The target is the flagellar biosynthesis regulator FlaF from Devosia.

Target sequence: MLLVKAAMGIQRVRDQWPVSFGELRVALTFNRKLWTVFMGSSVRDDNTLPAAVRQNVANLGIFILNETREILLEPTAPAKLDVLININRQLAAGLRGS

Starting nanobody binder, numbered sequentially: QVQLVESGGGLVQAGGSLRLSCTASGYGSIFKRLAWYRQAPGKERELVAAISLGRSTNYADSVKGRFTISRDNTKNTVSLQMDSLKPEDTAVYYCNARRFVFRPGEETDFWGQGTQVTVSS

All structures and binding outcomes here are computed predictions, with no measurements behind them.

## Candidate 1

Q: Does S29F+I30D give better predicted affinity than the starting binder, the first template?

A: No, far poorer. In the template's CDR1, I30 rests against target N86 and I87, while S29 grazes target Q90. The candidate cannot be placed reliably on FlaF. Burying a charge where isoleucine sat is probably costly, though F29 may contribute.

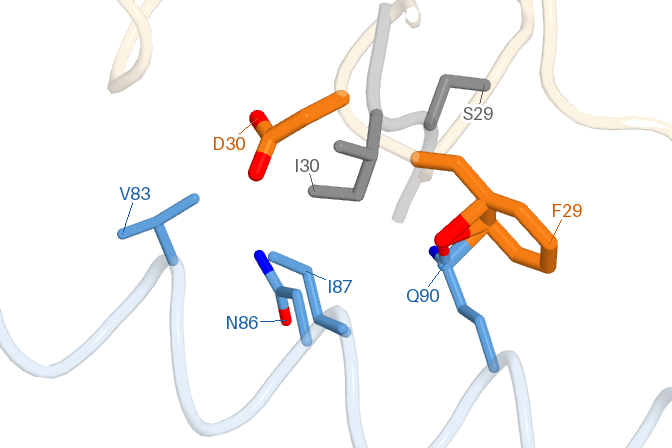
I30D and S29F by target V83, N86, I87 and Q90, with old side chains gray, new ones orange and target residues blue. The close-ups each come from a single predicted structure, whose polar contacts are dashed; the text goes by what most predictions agree on, which may be fewer bonds.

## Candidate 2

Q: Does N58K improve modelled binding, or is it a liability?

A: Neither; it's neutral, and the template stays. This CDR2 position makes no lasting target contact as asparagine or lysine, so the added charge presumably finds no partner.

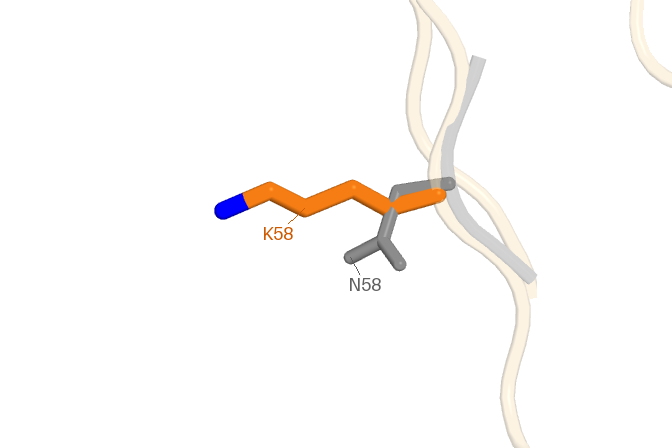
N58K, with no target residue close enough to draw.

## Candidate 3

Q: After L53F+F100W, is the binder expected to attach better?

A: No, much less well. The template's L53 (CDR2) lies against target F63, and its F100 (CDR3) against target N56 and L60. With both enlarged, no dependable binding arrangement emerges. One or both sites may lack room for a bulkier hydrophobic side chain.

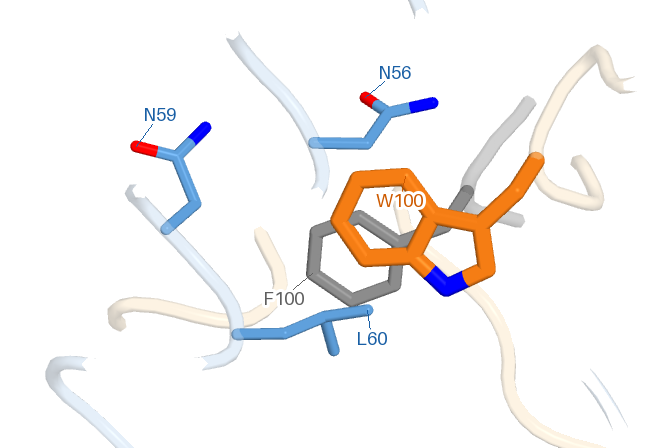
F100W beside target N56, N59 and L60.

## Candidate 4

Q: Does I30H+L53I+F100L+R103T give better predicted affinity than the template?

A: No, far poorer. All three loops change, at residues that meet target I87, F63, L60 and G97 respectively, and the binder's placement becomes uncertain. Histidine adds polarity and the other changes reshape packing surfaces, but none can be singled out.

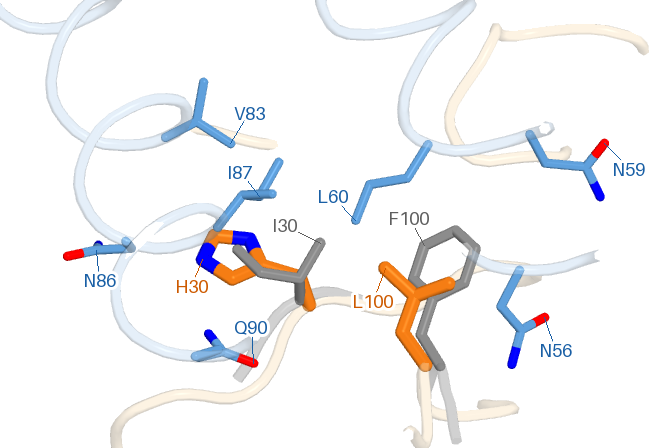
I30H and F100L near target N56, L60, N86 and I87.

## Candidate 5

Q: Does L53N+R103T help modelled binding, or is it a liability?

A: It's a severe liability. No convincing complex forms. Polar asparagine is plausibly a poor substitute for leucine against the ring of target F63, and threonine may be too short to reach target G97 as arginine does.

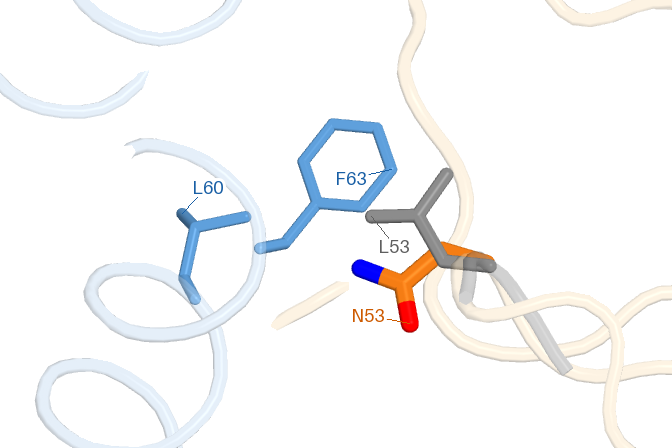
L53N beside target L60 and F63.

## Candidate 6

Q: Could you say whether I30L+F100N is predicted to make the binder attach better?

A: No, it is predicted to attach less well. Its position on FlaF is unresolved. Asparagine removes the ring covering target N56 and L60, a likely cost, while leucine alters the branching against target N86 and I87.

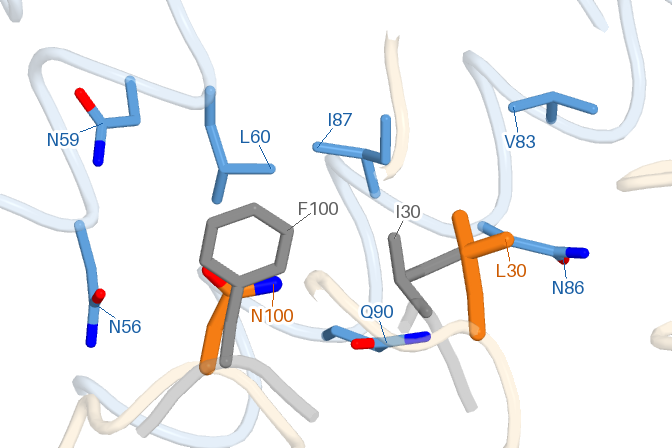
I30L and F100N near target N56, L60, N86 and I87.

## Candidate 7

Q: Does G28N+I30N+L53F+F102S raise computed affinity?

A: No, it lowers it greatly. In the template, the backbone of G28 hydrogen-bonds to target Q90, and F102 in CDR3 sits on target L60 and L91. The candidate finds no reliable fit, perhaps because polar side chains replace hydrophobic ones at binder positions 30 and 102.

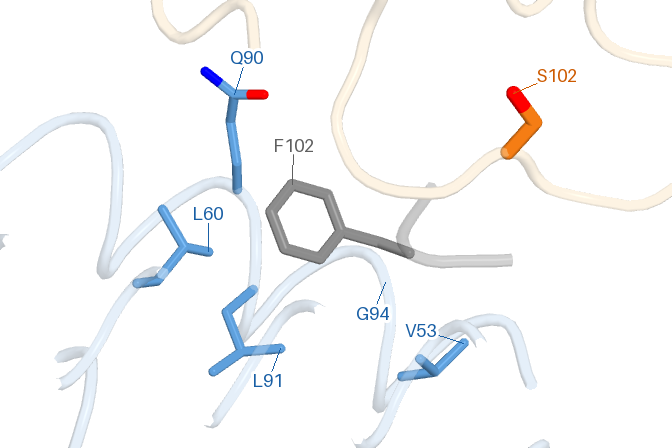
F102S, laid onto the template's pose, near target V53, L60 and L91.

## Candidate 8

Q: Does F102W improve predicted binding, or is it a liability?

A: It improves it, and this candidate becomes the template. Tryptophan keeps the contacts with target L60 and L91 and extends to V53, N56, Q90 and G94. Its larger ring system appears to fill the space between these helical stretches more completely. The binder's framework T74 also gains contact with target K80.

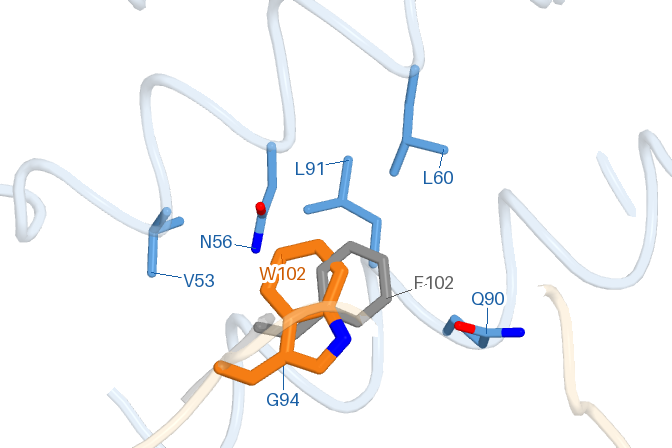
F102W among target V53, N56, L60, Q90, L91 and G94.

## Candidate 9

Q: After S29N, is the binder expected to attach better than before?

A: No, about as before, so the template keeps serine. Both small polar side chains only brush target Q90, and the amide seems to add little.

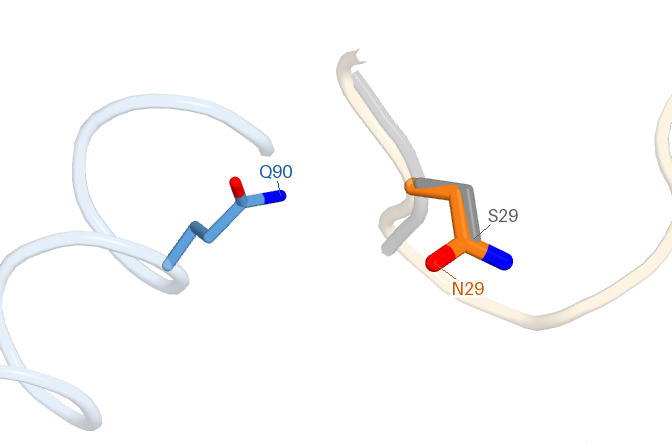
S29N beside target Q90.

## Candidate 10

Q: Does G28N+I30L+W102F+R103N give better predicted affinity than the template?

A: No, far poorer. The complex is too uncertain to interpret. W102F undoes the helpful enlargement, probably explaining some of the loss. The other changes alter residues that meet target Q90, the V83/N86/I87 patch and G97.

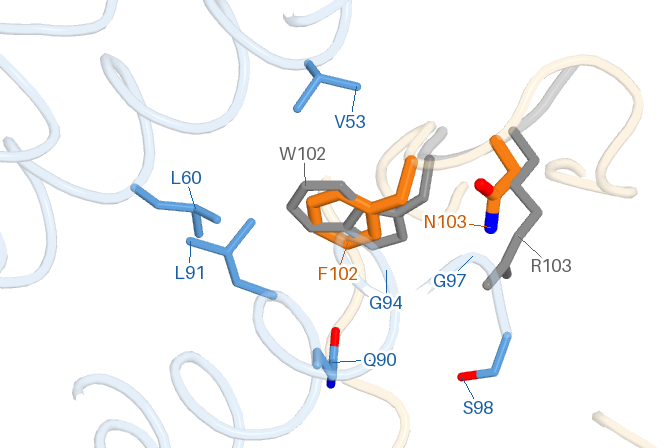
W102F and R103N near target L60, L91, G94 and G97.

## Candidate 11

Q: Is I30L+L53M+F100P+R103H an improvement in modelled binding or a liability?

A: It's a major liability. The binder has no well-defined placement. Proline removes the aromatic ring from target N56 and L60 and constrains the backbone beside binder V101, which hydrogen-bonds to target N56. That is a plausible cause, although the other changes also affect interface residues.

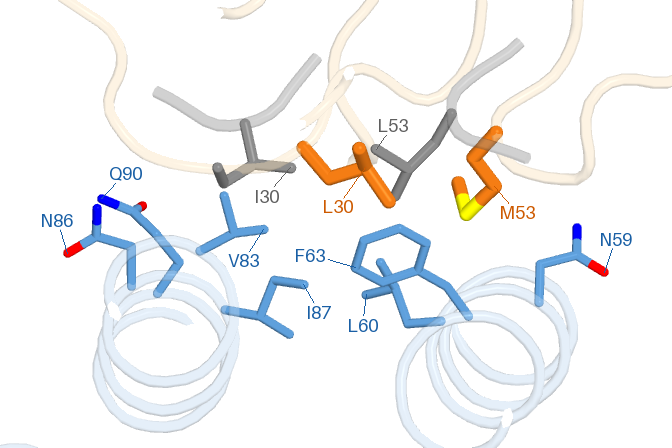
I30L and L53M near target F63, V83, N86 and I87.

## Candidate 12

Q: Could you say whether G54N+D109P is expected to make the binder attach better?

A: Yes, it is, and both changes enter the template. Neither position, in CDR2 and CDR3 respectively, touches FlaF consistently before or after. Elsewhere, binder G28 gains a backbone hydrogen bond to target N86, and binder I30 trades target N86 for F63. The benefit may be indirect, perhaps through proline stiffening CDR3, but neither change is tested alone.

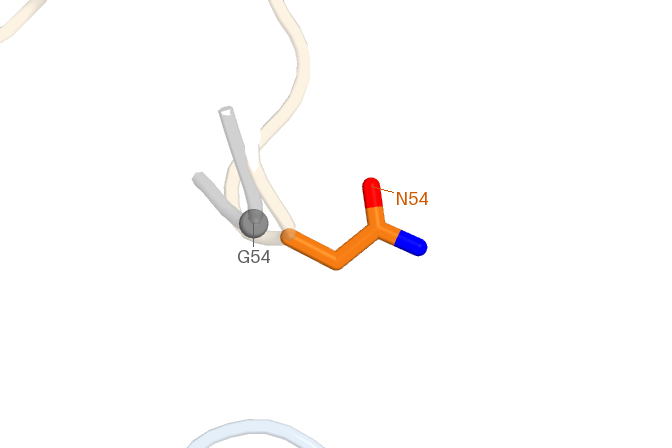
G54N, with no target residue within drawing range.

## Candidate 13

Q: Does V101L give better computed affinity than the template?

A: No, poorer. This CDR3 residue hydrogen-bonds to target N56 through its backbone with either side chain, so the contacts do not explain the loss.

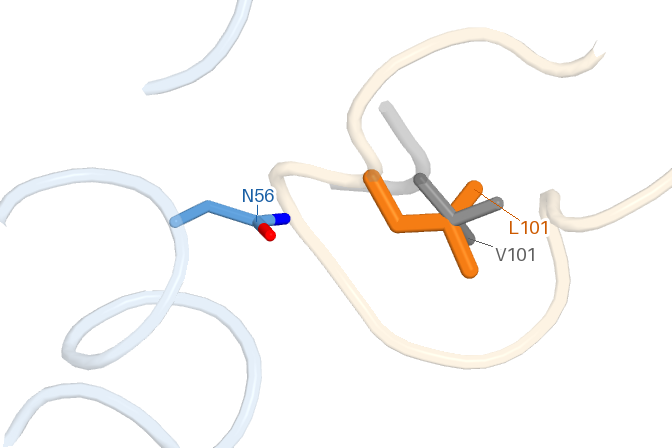
V101L beside target N56.

## Candidate 14

Q: Does P104E improve predicted binding, or is it a liability?

A: It's a liability. Neither residue holds a target contact here, but binder I30 loses its packing against target F63. Proline may support a useful CDR3 shape that flexible, charged glutamate does not.

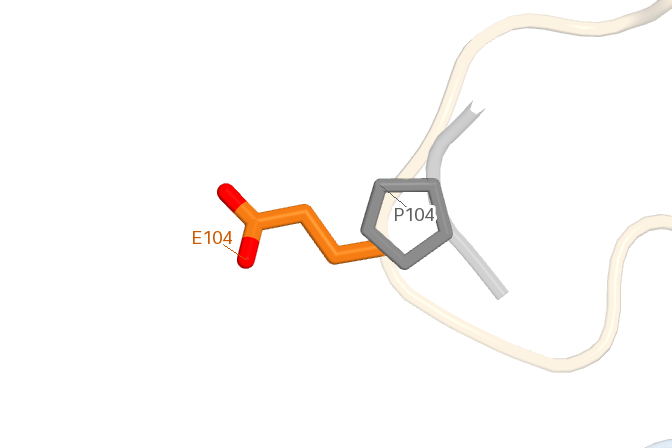
P104E, with the old binder laid onto the new pose and no target residue near enough to draw.

## Candidate 15

Q: After N54S+W102L+P104E+G105S, is the binder predicted to attach better?

A: No, much less well. Binder L102 keeps target V53, L91 and G94 and adds L95, but gives up N56 and L60. Binder S54 only skims target N59, I62 and F63, while E104 and S105 in CDR3 make no stable contact. Binder I30 trades target F63 for Q90, and binder R103 gains a hydrogen bond to the backbone of target G94. Losing tryptophan's breadth probably hurts, and P104E is already unfavorable alone.

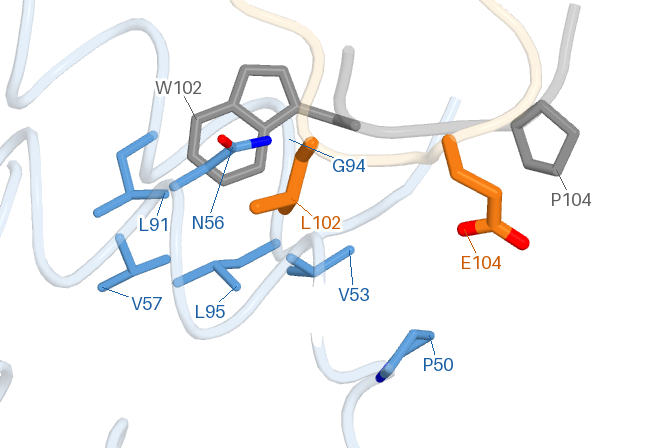
W102L and P104E near target P50, V53, L91, G94 and L95.

## Candidate 16

Q: Does G28I give this binder better predicted affinity?

A: No, poorer. Glycine's backbone hydrogen bond to target N86 gives way to glancing contact with N86 and Q90, and binder I30 leaves target F63. In this version of CDR1, the branched side chain may shift the loop.

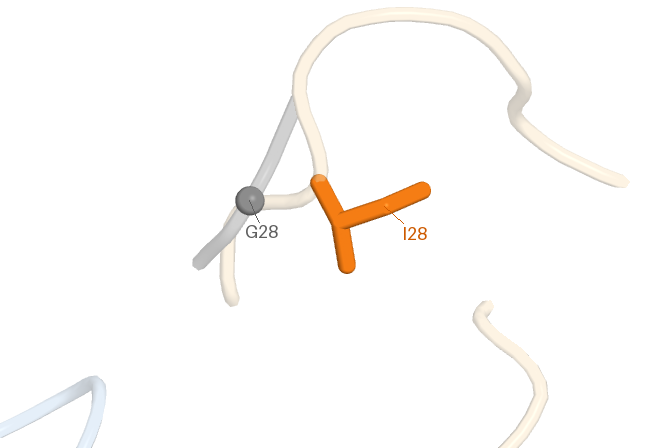
G28I, with no target residue close enough to show.

## Candidate 17

Q: Does G28Y+L53F+F100H+R103N help computed binding, or is it a liability?

A: It's a large liability. No trustworthy complex emerges. In the template, G28 hydrogen-bonds to target N86 and R103 to the backbone of target G97. The changes may disturb both bonds, while more polar histidine may suit target L60 less well than phenylalanine does.

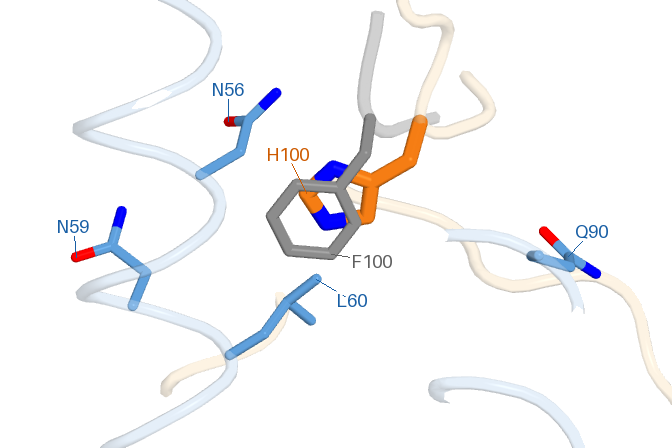
F100H beside target N56, N59, L60 and Q90.

## Candidate 18

Q: After G28I+S29N+F31L+T108N, is the binder expected to attach better than before?

A: Yes, and this becomes the template. Binder I28 retains the backbone hydrogen bond to target N86, and N29 rests on target Q90 as serine does in the outgoing template. Binder positions 31 and 108 make no persistent contact either way, so the contacts leave the gain unexplained. Since G28I alone hurts and S29N is neutral on an earlier template, the accompanying changes may help the loop accommodate isoleucine.

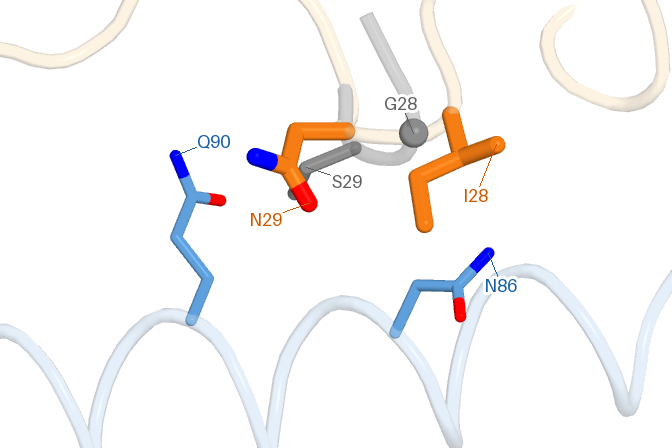
S29N and G28I beside target N86 and Q90.

## Candidate 19

Q: Does W102F+R103Y give better predicted affinity than the template?

A: No, far poorer. Binder F102 keeps only target L60 and L91, losing V53, N56, Q90 and G94. Binder position 103 is marginal either way, grazing target A93 and G97 before and G94 after. Binder I28 also loses its hydrogen bond to target N86, and F100 its contact with target N59. The smaller ring at 102 is the likelier cause, given candidate 8, though tyrosine may contribute.

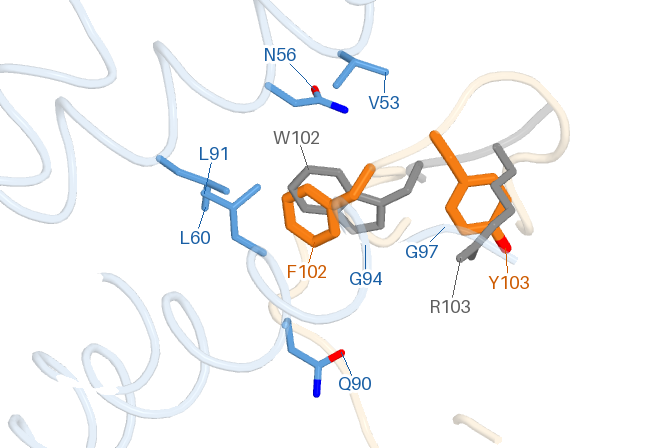
W102F and R103Y near target V53, L60, L91, G94 and G97.

## The final design

Candidate 18 is the best overall, with far better predicted binding than the start. It carries G28I+S29N+F31L+G54N+F102W+T108N+D109P.

Final sequence: QVQLVESGGGLVQAGGSLRLSCTASGYINILKRLAWYRQAPGKERELVAAISLNRSTNYADSVKGRFTISRDNTKNTVSLQMDSLKPEDTAVYYCNARRFVWRPGEENPFWGQGTQVTVSS

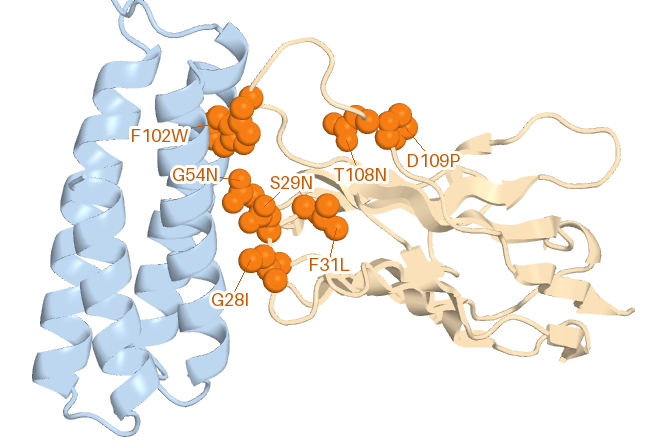
The final complex, with the target pale blue, the binder pale orange and side chains that differ from the start as orange spheres.

## What FlaF wants from a binder

The predictions favor hydrophobic packing across FlaF's helices, supported by backbone hydrogen bonds. The clearest preference is tryptophan at binder position 102, bridging target V53, N56 and L60 to Q90, L91 and G94. Beside it, binder F100 covers target N56, N59 and L60, and binder V101, favored over leucine, bonds to target N56 through its backbone.

Elsewhere, the favored binder keeps aliphatic I30 on target I87 and L53 on target F63. Its N54 ends up against target I62 and F63, hydrogen-bonded to the latter's backbone. Its I28 backbone bonds to target N86, its N29 meets target Q90, and its framework T74 lies on target A79, K80 and V83.

The predictions disfavor shrinking binder W102, introducing P104E or making G28I alone. Every candidate that replaces binder I30, L53, F100 or R103 also fares worse, although those changes always come in combinations, so their individual costs remain uncertain.